Designing an antibody Fv against bifunctional isochorismate lyase/aryl carrier protein

The target, from Actinomycetes, possibly a single domain of the protein: MSDDSTLTRDGVRAEIAELLYEDPAELTDDEDLVDFGLDSVRIMSLVERWRKRGVKITFAELAERSTLAEWWEVLEAR

The starting Fv, numbered sequentially along each chain: VH: EVQLQQSGAELVRAGSSVKMSCKASGYTFTSYAINWVKQRPGQGLEWIGYIQPRNGLTKYNEKFKGKTTLTVDKSSSTAYMQLRSLTSEDSAVYFCARDLTLDDPDDEEYWGQGTTLTVSS VL: DIQMTQTTSSLSASLGDRVTISCRASQDIFNFLNWYQQKPDGTVSLLIYYTSSLESGVPSRFSGSGSGTDYSLTISNLEQEDIATYFCQQDFLFPFTFGGGTKLEIK

Backbone model:
């Protein structure tokens, strides 16, 4: 079933920024997300949230990548 | 119903290449990664890698880099795996699987039936 | 790489028995642990994902438990169709890795 669960790069930026209590404008495509405060617990929360919306992403795919640009590569394919 | 139909058994000479297929049906092909798994007798299961059909993005187990190439043809909903420079170590059953790491109650993981590869000297 | 160890390679049990298959990871995998069944004809299917969640269509006599590095699959009320090899697999970090398998036979 196709629905409104499609992610966008700016939407992903906003969700990550929300978890980190940051302004999305401060989270650039190439910033190291770990340096920005992202950790395993927060990654797991995003995976669960996105999988419930039909985006079949895995923890391993996100955990090995450190920037929004790298995350978007795997997320846009899903 | 979701199906992954793999190509038939292959008998090939050492040093050659082989390309096997995994045809998907019953779902939106571009929405799920296709994973590939190797099983040698007595060796258990080894994850080879995956391909995301929407854009061709691949992830390989380092052990299989240089040995394998994963591709897709979106128009036929078919994933392919090419193995090169074949040796007896490549004799195995090879499986394709949709979304090997699933934790969504509305989606199921599906495996192809396997393709047996026998490499002769 | 995360090594997955199933120390019992073969297990014999009687119909109706409760059977437990163990799996150990070389590091914490935070419940990212799946169980697969391979029937004698070679067919592979997912039974349990994320340690304890039952895949759709899998009989309720299958259950999974564990945490950290130690996980197990339990089959209650063993049936003839449960003759198979059972593999654990972690999907916490790449490369995804499988245990060596535990072959279940009926006495």
């Amino acid at each position: 079933m196709s629905d409104d669960s499609t992610l966008t790069r700016d939407g992903v930026r906003a969700e990550i920024a929300e978890l980190l209590y940051e302004d999305p404008a401060e989270l650039t495509d190439d910033e190291d997300l770990v340096d920005f405060g992202l950790d395993s617990v927060r990654i797991m929360s995003l995976v669960e949230r996105w999988r419930k919306r039909g985006v079949k992403i895995t923890f391993a795919e996100l955990a090995e990548r450190s920037t929004l640009a790298e995350w978007w590569e795997v997320l846009e394919a899903r | 119903e979701v199906q992954l139909q793999q190509s038939g058994a292959e008998l090939v000479r050492a040093g050659s290449s082989v390309k096997m297929s995994c045809k998907a049906s019953g779902y939106t092909f571009t929405s799920y990664a296709i994973n590939w798994v190797k099983q040698r007798p007595g060796q258990g299961l080894e994850w080879i890698g995956y391909i995301q059909p929407r854009n061709g993005l691949t992830k390989y187990n380092e052990k299989f880099k240089g040995k394998t190439t994963l591709t897709v043809d979106k128009s036929s909903s078919t994933a392919y795996m090419q193995l090169r420079s074949l040796t007896s170590e490549d004799s195995a059953v090879y499986f394709c699987a949709r979304d090997l790491t699933l934790d969504d109650p509305d989606d199921e993981e599906y495996w192809g039936q396997g393709t047996t590869l026998t490499v002769s000297s | 790489d995360i090594q997955m160890t199933q120390t019992t390679s073969s297990l014999s049990a009687s119909l109706g028995d409760r059977v437990t298959i163990s799996c150990r990871a070389s590091q914490d995998i935070f419940n990212f642990l799946n169980w697969y069944q391979q029937k004698p004809d070679g067919t592979v299917s997912l039974l349990i994902y994320y340690t304890s969640s039952l895949e759709s269509g899998v009989p309720s006599r299958f259950s999974g438990s564990g945490s950290g590095t130690d996980y197990s699959l339990t089959i209650s009320n063993l049936e003839q169709e449960d003759i198979a090899t059972y593999f654990c697999q972690q999907d916490f970090l790449f490369p995804f890795t499988f245990g060596g398998g535990t072959k279940l036979e009926i006495k």

All structures and effects on binding are computed predictions, untested by experiment.

1. Would you expect VH Y32K and VL F94L to loosen the Fv's hold on the target? Yes, the predicted hold loosens greatly. Originally, VH Y32 rests against target K56, and VL F94 covers target A60, E61 and E64. The variant has no reliable pose, so repulsion between the lysines and the loss of an aromatic surface are only possible causes.

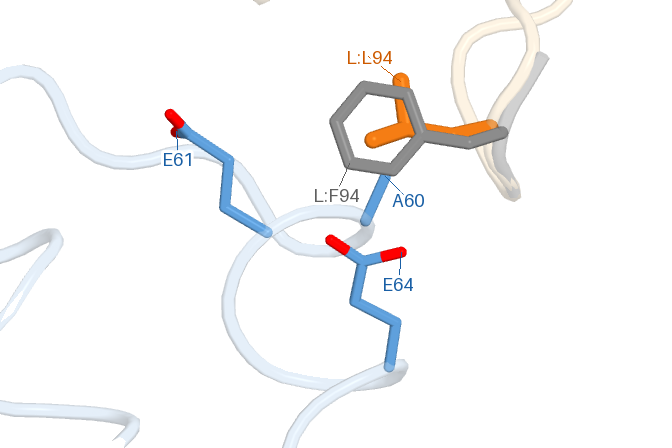
VL F94L overlaid on the earlier pose near target A60, E61 and E64, with the old side chain gray, the new one orange and target residues blue. Only one of the repeated predictions is pictured each time, with dashes for its possible hydrogen bonds; the discussion ignores those that don't recur across predictions.

2. If the Fv carried VH D103E and VL F92K, would binding get stronger? Yes, it is predicted to strengthen. In CDR-H3, D103 only grazes target R51, whereas the longer glutamate lies against target T58 and hydrogen-bonds to the target F59 backbone. VL K92 still touches target F59, and VH D107 gains a salt bridge with target R51. Extra reach plausibly helps, though neither change is isolated. This variant becomes the incumbent.

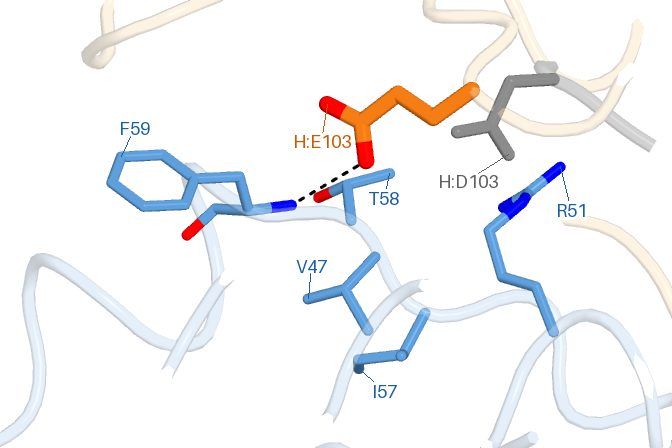
VH D103E beside target R51, T58 and F59.

3. Are VH A33D, VH Q52F and VL K92F an upgrade over the incumbent? Yes, a predicted upgrade. In CDR-H1, D33 forms a salt bridge with target R78, which alanine hardly reached. VH F52 gives up glutamine's hydrogen bond to target A77 but lies against that same arginine, which VH Y50 now hydrogen-bonds. The restored VL F92 meets target F59. Surrounding the arginine probably helps, and all three changes carry forward.

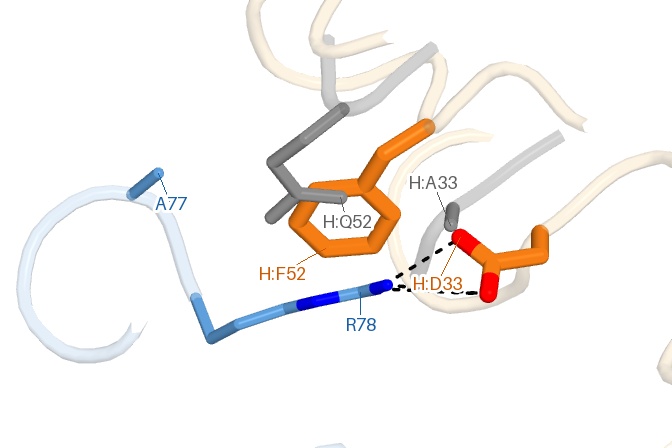
VH Q52F and A33D beside target A77 and R78.

4. Which way does affinity move with VH S31E, D33E and L57V? Sharply downward, in the prediction. VH E33 keeps the salt bridge to target R78 but comes close to target E61, suggesting repulsion. The shorter VH V57 loses leucine's contact with target R78, while VH position 31 remains at the fringe of target K56.

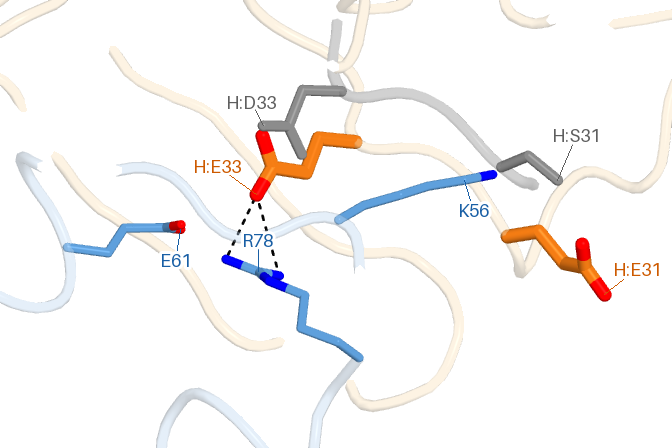
VH D33E and S31E with target K56, E61 and R78.

5. True or false: with VH D33N, VH N55D and VL F92D, the Fv binds less well than the incumbent. True, predicted binding is far poorer. The changes remove the charge paired with target R78, the amide bonded to the target A77 backbone and the ring against target F59. Any could matter, but no dependable pose emerges to show which.

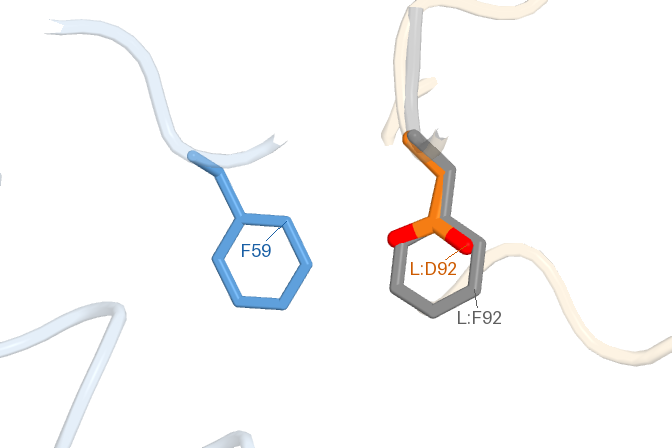
VL F92D overlaid on the earlier pose beside target F59.

6. What do VH D104A, VL F32Y and VL F94I do to binding? They are predicted to weaken it. In CDR-L3, I94 retains target A60 and E64 but loses E61, perhaps because it is less broad than phenylalanine. VL Y32 keeps target M44 and F59, and VH position 104 only brushes target R51 either way.

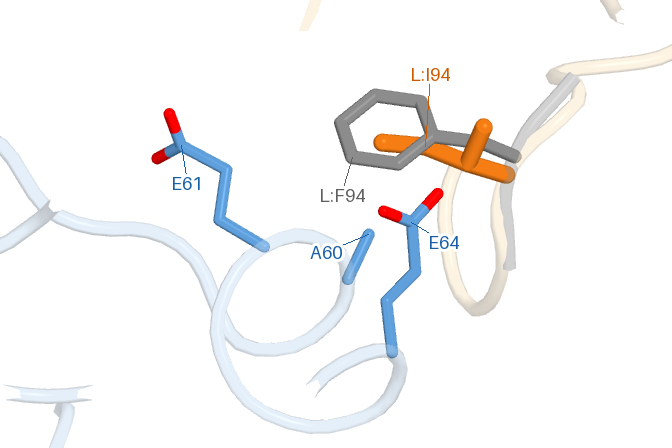
VL F94I with target A60, E61 and E64.

7. Would you expect VL N31K and T51A to loosen the hold? No, the modeled hold is about the same. Neither position touches the target steadily before or after, which likely explains the tolerance. The incumbent stays.

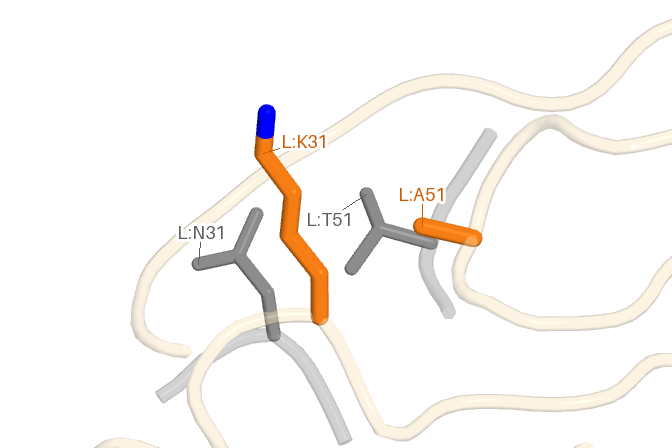
VL N31K and T51A, with no target residue near enough to draw.

8. If the Fv carried VH Y32T, N55Q and D107K, would binding get stronger? No, it is predicted to weaken greatly. Lysine at VH 107 forfeits salt bridges to target R51 and K56, whose charge it now shares. VH Q55 loses the hydrogen bond to target A77, VH T32 loses a faint contact with target K56, and the pose shifts.

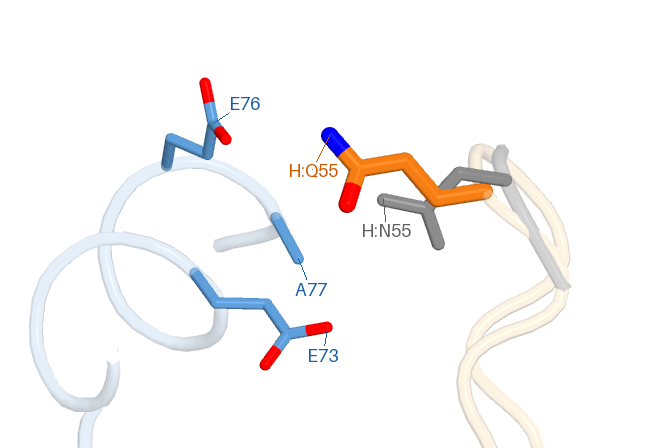
VH N55Q near target E73, E76 and A77, with the old binder overlaid on the new pose.

9. Are VH Y50H and VL L93W an upgrade? No, a steep predicted downgrade. In the incumbent, VH Y50 hydrogen-bonds to target E61 and R78, while VL L93 skims target A60 and A63. Histidine may be too short and tryptophan too bulky, but without a trustworthy pose both ideas are speculation.

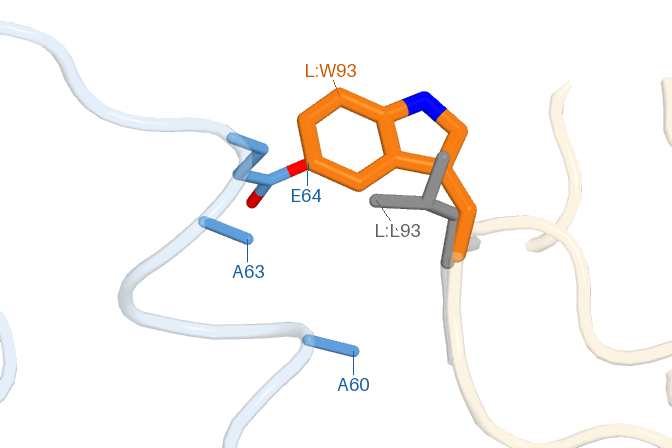
VL L93W overlaid on the earlier pose near target A60, A63 and E64.

10. Where does affinity go with VH R54K, VH L57D and VL F32L? Essentially nowhere, by prediction. VL L32 preserves contact with target M44 and F59, so an aliphatic group seems adequate there. In CDR-H2, K54 loses the hydrogen bond to the target R78 backbone, and D57 no longer touches that residue. The contacts do not explain why these losses cost so little. The incumbent stays.

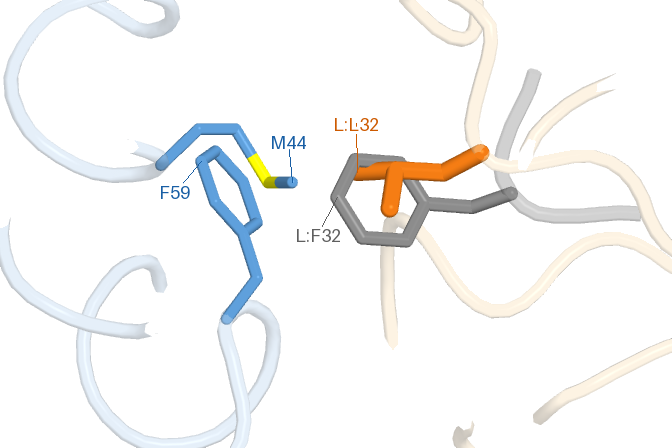
VL F32L against target M44 and F59.

11. True or false: with VH D107E, VL F30Y and VL T51A, the Fv binds less well. False, it is predicted to bind better. In CDR-L1, Y30 reaches target M44, where phenylalanine had no steady contact, and VL F92 now meets that methionine too. VH E107 keeps the salt bridge to target K56 but drops the one to target R51, and VL A51 stays clear of the target. Fuller burial of the methionine may contribute. This is the new incumbent.

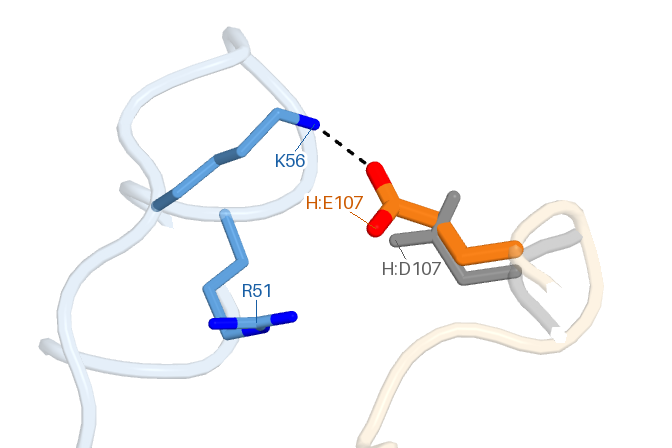
VH D107E with target R51 and K56.

12. What do VH F52Y, VL F32Y and VL F94S do to binding? They weaken it greatly in the model. VL S94 trades broad contact with target A60, E61 and E64 for a hydrogen bond to E64, probably a poor exchange. VL Y32 keeps target F59 but loses M44, while VH Y52 stays against target R78.

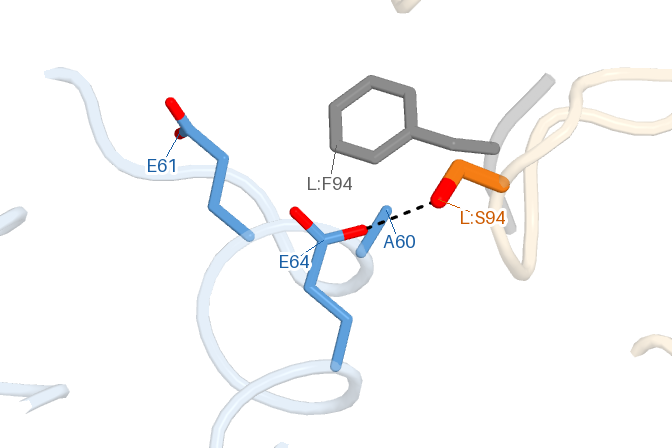
VL F94S with target A60, E61 and E64.

13. Would you expect VH D33A, I34M and E107D to loosen the hold? Yes, the predicted loss is large. Salt bridges to target R78 and K56 disappear, along with three hydrogen bonds around target A77 and R78. VH position 34 has no steady contact either way. Aspartate at VH 107 served in earlier incumbents, so suspicion leans toward losing VH D33.

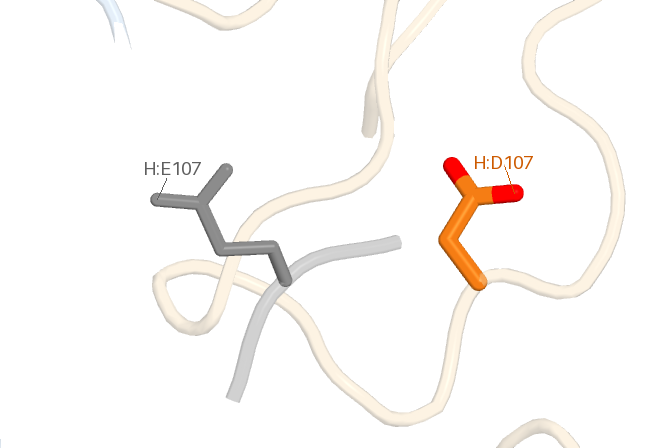
VH E107D, with the old binder overlaid on the new pose and no target residue near enough to draw.

14. If the Fv carried VH Y32Q, E103W and E107R, would binding get stronger? No, it is predicted to weaken. In the incumbent, VH E103 pairs with target R51 and VH E107 with target K56. Neither replacement supplies the negative charge, and VH Q32 barely reaches the lysine that tyrosine rested against. The lost salt bridges are a likely cause.

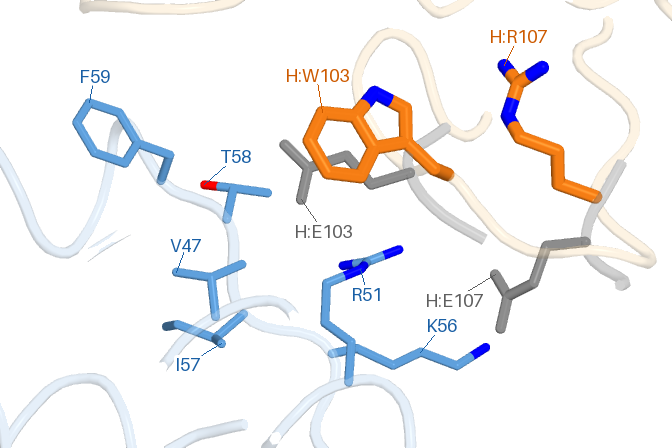
VH E103W and E107R near target R51, K56, T58 and F59.

15. Are VH T101L and E108R an upgrade? No, a predicted downgrade. VH L101 touches target K56, whereas threonine touched target T58. VH position 108 makes no steady contact before or after. Both neighboring glutamates, VH E103 and E107, lose their salt bridges, suggesting an indirect disturbance of CDR-H3.

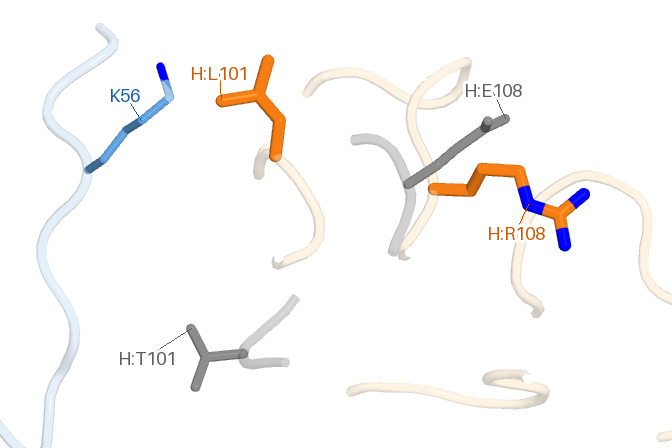
VH T101L and E108R near target K56, with the old binder overlaid on the new pose.

16. Which way does affinity move with VH Y32R, VH F52I and VL F92I? Far downward, as modeled. VH R32 sets a positive charge beside target K56, probably unfavorably. The pose shifts, and VH E107 loses its bridge to that lysine. VH I52 still touches target R78, and VL I92 gains a backbone hydrogen bond with target A60 but loses target M44.

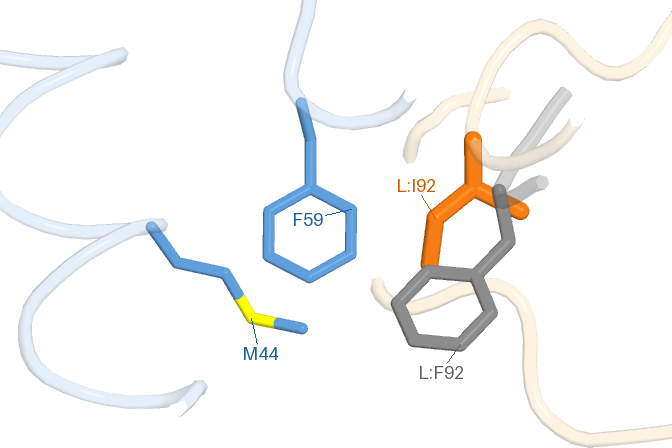
VL F92I with target M44 and F59.

17. True or false: with VH L57D, VL D91M and VL F96I, the Fv binds less well. True, predicted binding is much weaker. VH D57 loses target R78, VL I96 loses target A60, and VL position 91 still only grazes that alanine. Since VH L57D was tolerated in variant 10, with other accompanying changes, the CDR-L3 pair seems the likelier cause.

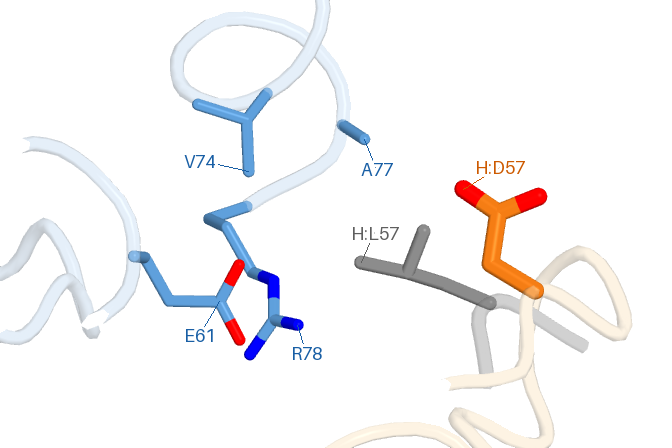
VH L57D near target E61, V74, A77 and R78.

Variant 11 is the best overall, with a confidently modeled interface and predicted binding far better than the start. It carries VH A33D, Q52F, D103E and D107E, plus VL F30Y and T51A.

Its sequence is: VH: EVQLQQSGAELVRAGSSVKMSCKASGYTFTSYDINWVKQRPGQGLEWIGYIFPRNGLTKYNEKFKGKTTLTVDKSSSTAYMQLRSLTSEDSAVYFCARDLTLEDPDEEEYWGQGTTLTVSS VL: DIQMTQTTSSLSASLGDRVTISCRASQDIYNFLNWYQQKPDGTVSLLIYYASSLESGVPSRFSGSGSGTDYSLTISNLEQEDIATYFCQQDFLFPFTFGGGTKLEIK

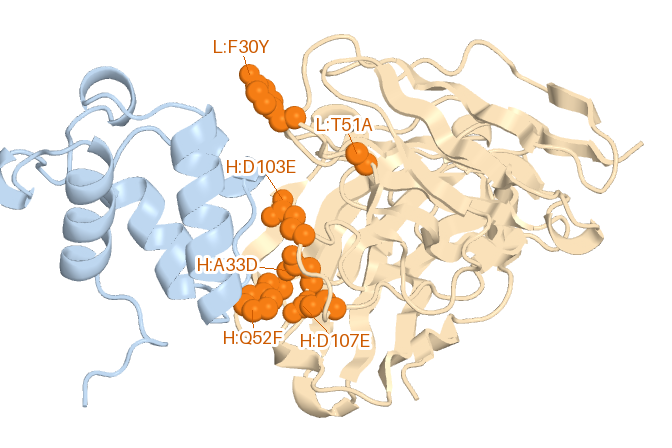
The final complex, with the target pale blue, the binder pale orange and side chains that differ from the start as orange spheres.

Because changes came in groups, preferences at single positions remain inferences. The predictions favor acids facing the target's basic residues: aspartate at VH 33 for R78, and glutamates at VH 103 and 107 for R51 and K56. Around target R78 they favor aromatic VH Y50 and F52, with VH N55 bonding to the neighboring backbone. VH Y32 rests against target K56, and VH K59 pairs with target E64.

From VL, the predictions favor nonpolar cover: Y30, F32 and F92 over the target's M44 and F59 patch, and F94 and F96 over target A60. Leucine appears acceptable at VL 32, whereas every variant replacing VL F94 fares worse. They argue against positive charges at VH 32 or 107, lengthening or neutralizing the acid at VH 33, and shrinking the rings at VL 94 and 96.